A leucine in a target loop sits at the heart of this site, with several of the binder's hydrophobic side chains gathered around it. The target is a Tse2 ADP-ribosyltransferase toxin domain-containing protein from Cyanophyceae, and the binder is a nanobody.

Target sequence: MEPKESVNGLKQVVLSTTLYTFGNKQSPRTPRQGKDIAVENNQVQPTQPPTGASTFADIDSAPLTGHYHRLEKNTLLPEGLDVIADGRDVGGPHSPTHHTIYPNRKMLFTEFVDKFLNSGWVYVGKKELK

Starting nanobody: AVQLQASGGGFVQPGGSLRLSCAASGFTDDLLMMGWFRQAPGKEREFVSAINMYTGKTYYADSVKGRFTISRDNSKNTVYLQMNSLRAEDTATYYCAAVERTRGRVSAEFDYWGQGTQVTVSS

Numbering runs sequentially along each chain, not by an antibody scheme, and that leucine is Leu76. The nanobody's CDR3 also pairs backbone to backbone with target Val14 and Ser16. Every structure and effect here is a computed prediction, untested at the bench. Each design makes one or more swaps in the nanobody and is compared with the reference, the best design so far.

How does K57R change affinity for the target? It probably leaves it about the same. In CDR2, Lys57 has no settled partner, and arginine only grazes target Thr75, Ser119 and Gly120. Trading positive side chains at the rim seems to matter little, and lysine stays.

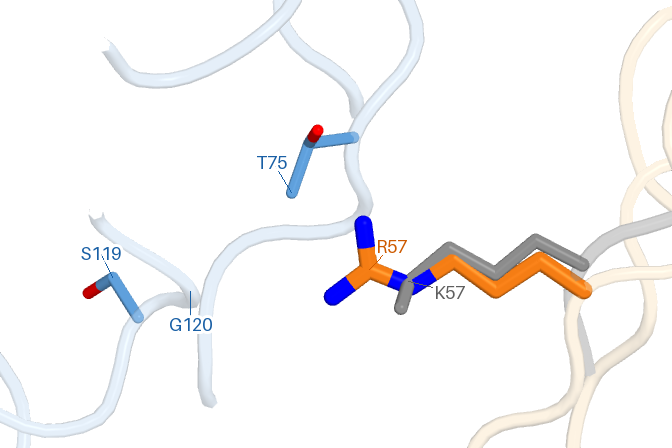
K57R near target Thr75, Ser119 and Gly120, with the old side chain gray, the new one orange and target residues blue. Dashes in these pictures mark polar contacts in a single prediction; the discussion ignores those that don't recur across predictions.

Would F110Y count as an affinity-maturing swap? No, it sharply erodes predicted affinity. Phe110 in CDR3 rests against target Leu76, whereas the tyrosine design cannot be placed reliably on the target. The only addition is a hydroxyl, which may be costly to bury beside a leucine.

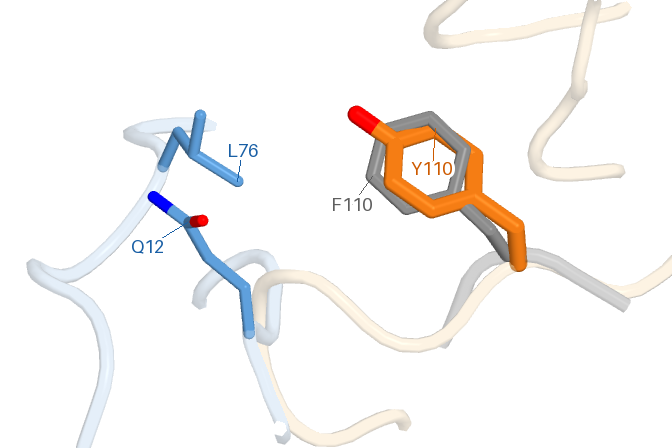
F110Y overlaid on the reference pose, with target Gln12 and Leu76.

Which direction does binding move with L32Y? Steeply downward, in the prediction. Leu32 in CDR1 lies against target Asn74, and with tyrosine no convincing complex forms. The long, rigid ring may need more room than this spot offers.

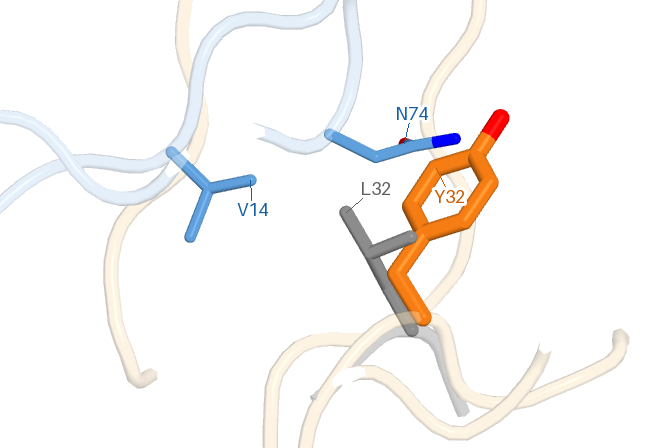
L32Y beside target Val14 and Asn74.

Suppose you need a binder at least as good as the reference: does R105A clear that bar? Yes, it is predicted to surpass it. Arg105 in CDR3 only brushes target Ser16, while Ala105 hydrogen-bonds to it through the backbone. Shedding a long, little-used side chain may let the loop settle closer. This design becomes the reference.

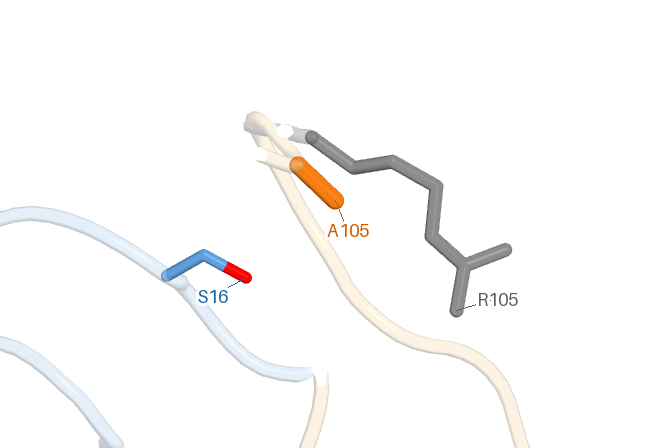
R105A beside target Ser16.

What does V99W do to affinity? It probably lowers it greatly. Val99 in CDR3 touches target Val14 only lightly, yet tryptophan leaves the nanobody without a dependable binding position. A light contact need not mean there is space for a large ring.

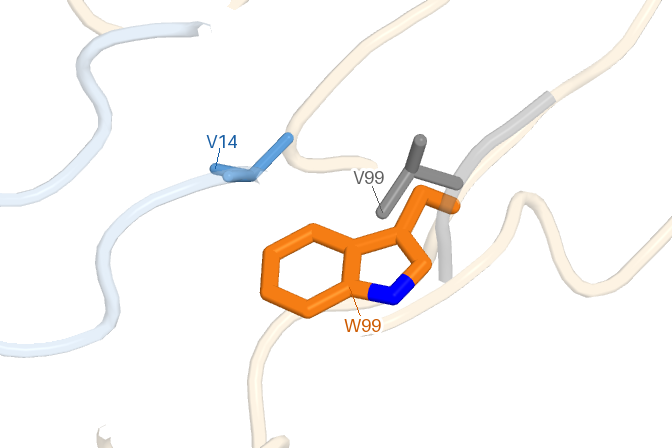
V99W beside target Val14.

Does V106T/S107W mature affinity? No, predicted affinity falls heavily. In CDR3, Val106 bonds to the backbone of target Ser16 and covers Val83, Ile84 and Ala85 on a target strand, while Ser107 meets target Val13. The pair yields no trustworthy pose. Either polarity against that hydrophobic strand or tryptophan's bulk could be responsible.

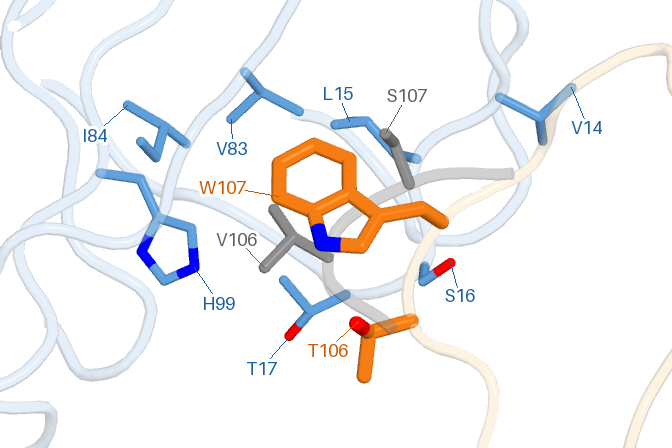
V106T/S107W overlaid on the reference pose, with target residues including Ser16, Val83 and Ile84.

Which way does A108M move binding? Far downward, as modelled. Ala108 in CDR3 shares a backbone hydrogen bond with target Val14, and the methionine design finds no clear seat on the target. Methionine could make the same backbone bond, so the contacts leave this loss unexplained.

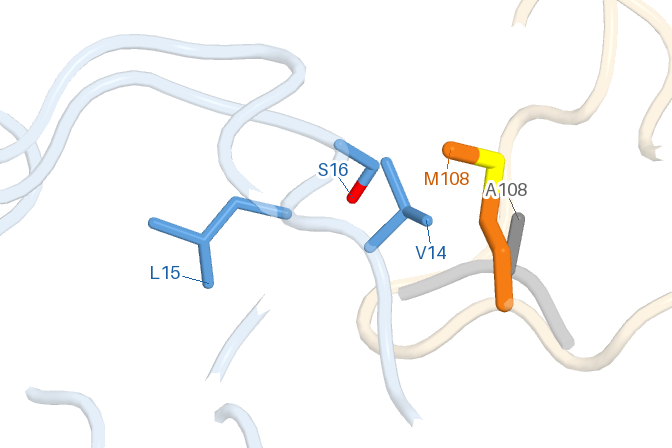
A108M with target Val14, Leu15 and Ser16.

Does A108R at least match the reference? No, it is predicted to fall short. Arg108 keeps the bond to target Val14 and adds hydrogen bonds to target Asn74 and the Leu15 backbone. Elsewhere, nanobody Phe37 and Phe110 reach target Gln12, and nanobody Arg45 meets target Val7. Stripping water from the charged side chain may cost more than these contacts repay.

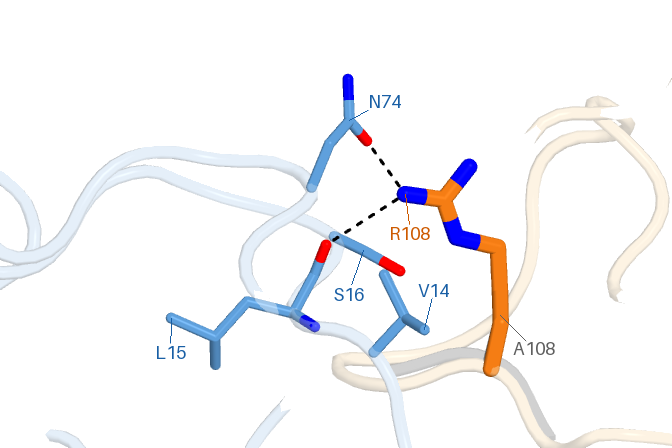
A108R with target Val14, Leu15, Ser16 and Asn74.

How does F110N/D111N affect affinity? It probably lowers it severely. Nanobody Phe110 leans on target Leu76, and its neighbor Asp111 forms a salt bridge with target Lys4. The asparagines remove both ring and charge, and no reliable complex emerges. Either loss could account for that.

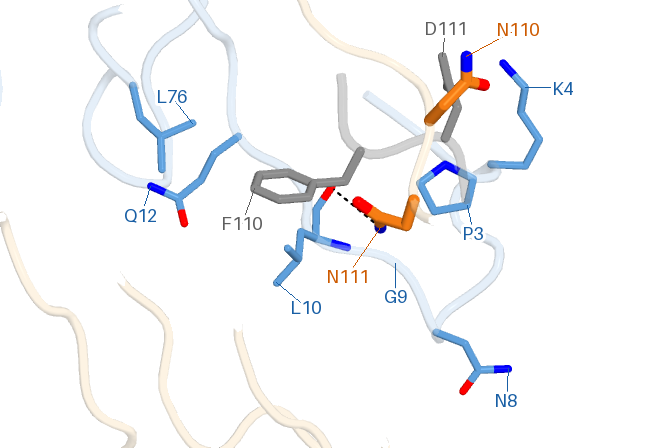
F110N/D111N with target residues including Lys4, Gln12 and Leu76.

Is S107R an affinity-maturing swap? Yes, it raises predicted affinity. Ser107 touches only target Val13; arginine keeps that contact, extends along target Val83 and forms a salt bridge with target Asp82. Its hydrocarbon stem and charged tip seem to suit these partners well enough to outweigh the like charge of target Lys11 nearby. Nanobody Phe110 also gains contact with target Gln12. S107R joins R105A in the reference.

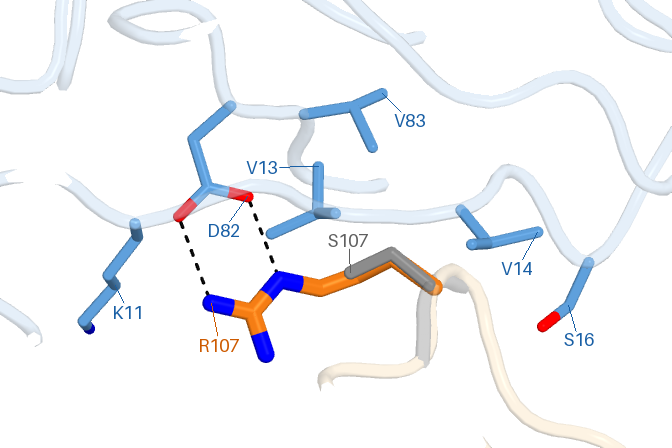
S107R with target residues including Lys11, Val13, Asp82 and Val83.

Where does binding go with Y59K? Sharply downward, by prediction. Tyr59 in CDR2 both presses on target Leu76 and hydrogen-bonds to its backbone. The lysine design has no well-defined pose, plausibly because a flexible, charged chain cannot do both jobs.

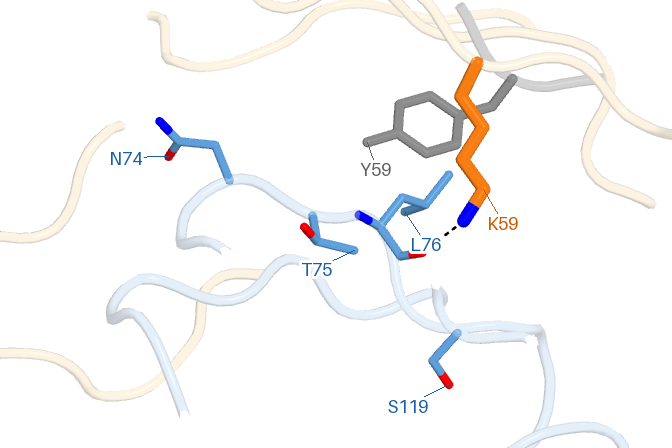
Y59K with target Asn74, Thr75, Leu76 and Ser119.

Does T102V/V106T hold level with the reference? No, it is expected to fall far short. In CDR3, Val102 loses threonine's faint contact with target Ser16. Thr106 keeps the backbone bond to Ser16 and the contact with target Val83, but lets go of target Ile84. Poorer coverage of the strand is a reasonable suspect, though neither swap is tested alone.

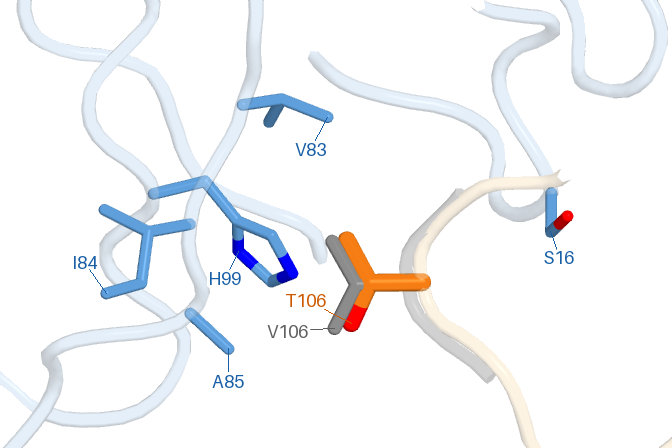
V106T with target Ser16, Val83, Ile84, Ala85 and His99.

How does affinity respond to F110H? It probably drops a long way. Nanobody Phe110 now lies against target Gln12 and Leu76, and histidine gives no credible docking. Together with the tyrosine result, this suggests that the position needs a nonpolar side chain, and that a ring alone is not enough.

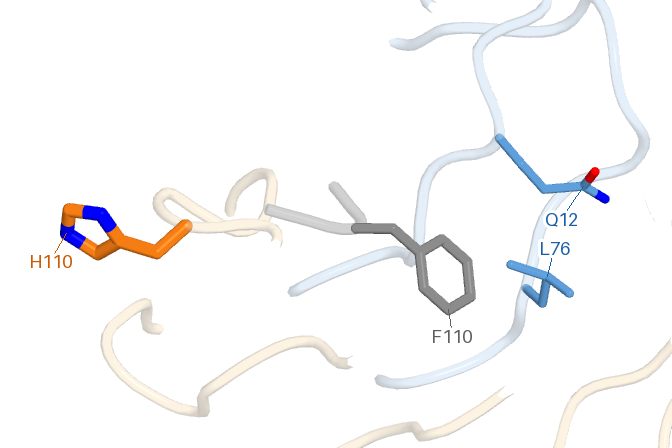
F110H overlaid on the reference pose, with target Gln12 and Leu76.

Would L32V/A108Y mature affinity? Yes, by a large predicted margin. Val32 still meets target Asn74, which nanobody Tyr54 now also touches. Tyr108 keeps the backbone bond to target Val14 and spreads over Val14, Leu15 and Ser16. In exchange, nanobody Val99 leaves target Val14, while nanobody Val106 leaves target Val83 and trades its backbone pairing with Ser16 for a different hydrogen bond to that residue.

A flat ring may fit this target loop better than flexible methionine or arginine, but the credit cannot be divided between the swaps. Both enter the reference.

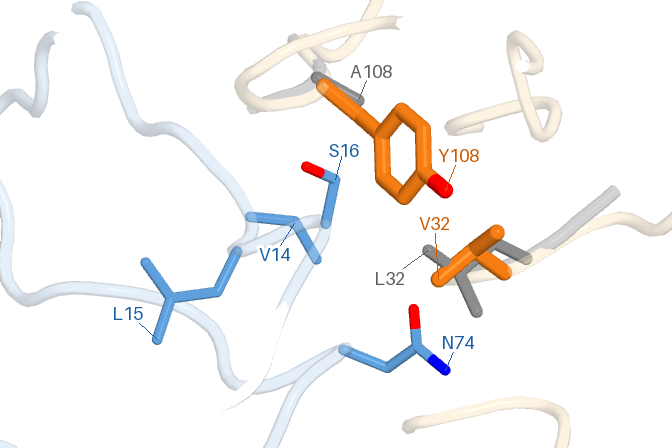
L32V/A108Y with target Val14, Leu15, Ser16 and Asn74.

In which direction does M33D take binding? Far downward, as computed. Met33 in CDR1 spans target Val14 and Leu76, and with aspartate the nanobody's placement becomes uncertain. A short, charged side chain is probably a poor bridge between hydrophobic residues.

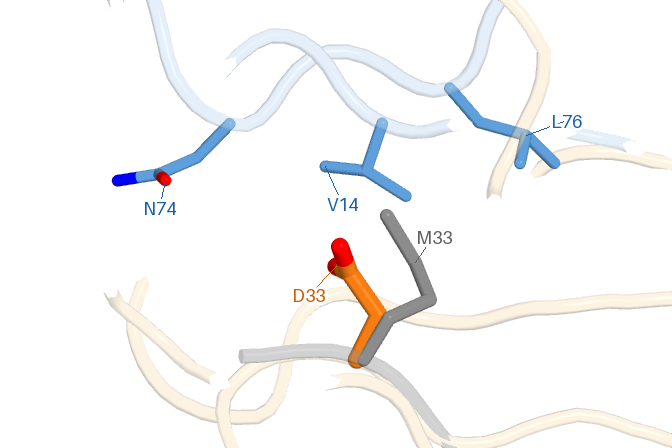
M33D overlaid on the reference pose, with target Val14, Asn74 and Leu76.

Is V32Y/Y59R at least as good as the reference? No, its predicted binding is much weaker. Nanobody Val32 sits against target Asn74 and nanobody Tyr59 holds target Leu76, but their replacements produce no persuasive complex. Both are suspect, since tyrosine at 32 and a positive residue at 59 each fare badly alone in earlier designs.

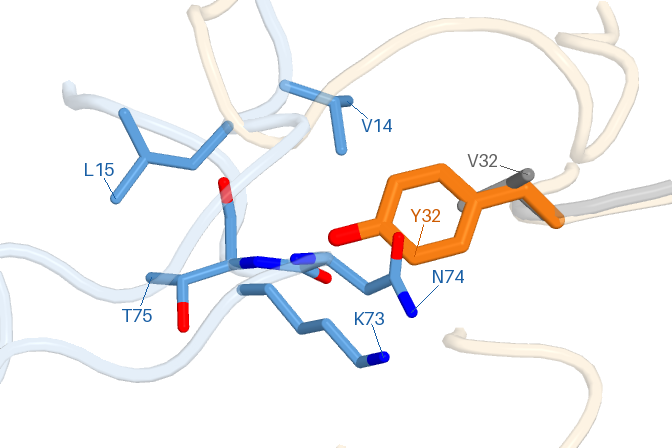
V32Y overlaid on the reference pose, with target residues including Val14, Lys73 and Asn74.

How does E109R change affinity? It probably leaves it about level. Glu109 in CDR3 rests on target Lys11, whereas arginine forms a salt bridge with target Asp82, and framework Trp113 picks up target Leu10. Nanobody Arg107 already pairs with Asp82 in the reference, so another partner may add little. Glutamate stays.

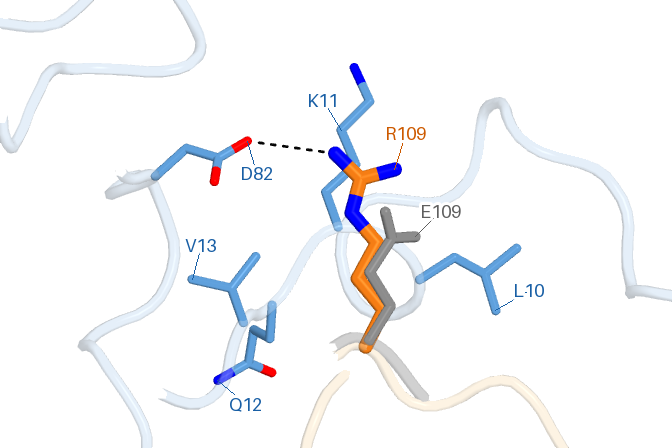
E109R with target residues including Leu10, Lys11 and Asp82.

The best design overall carries L32V/R105A/S107R/A108Y. It is predicted to bind far better than the starting nanobody, with a confidently modelled interface.

Final nanobody: AVQLQASGGGFVQPGGSLRLSCAASGFTDDLVMMGWFRQAPGKEREFVSAINMYTGKTYYADSVKGRFTISRDNSKNTVYLQMNSLRAEDTATYYCAAVERTRGAVRYEFDYWGQGTQVTVSS

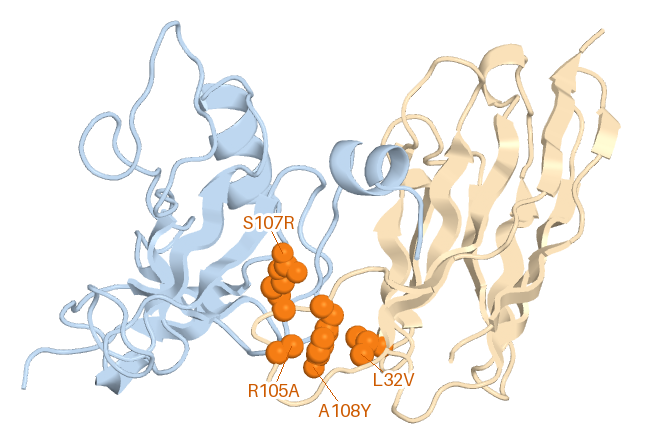
The final complex, with the target pale blue, the nanobody pale orange and the side chains that differ from the start as orange spheres.

What does this target want from a binder? The predictions favor a hydrophobic cluster around target Leu76, built from nanobody Met33, Phe47, Tyr59 and Phe110, with Tyr59 also bonding to the target backbone. They favor a CDR3 whose backbone hydrogen-bonds to target Val14 and Ser16, with a small residue at 105 and an arginine at 107 that reaches target Asp82. On the evidence of paired swaps, they also favor nonpolar valine at 106 against the target strand, and tyrosine at 108 together with compact valine at 32.

They disfavor polar replacements at nanobody position 110, charges at 33 and 59, large rings at 32 and 99, and long, flexible side chains at 108, even when these add hydrogen bonds.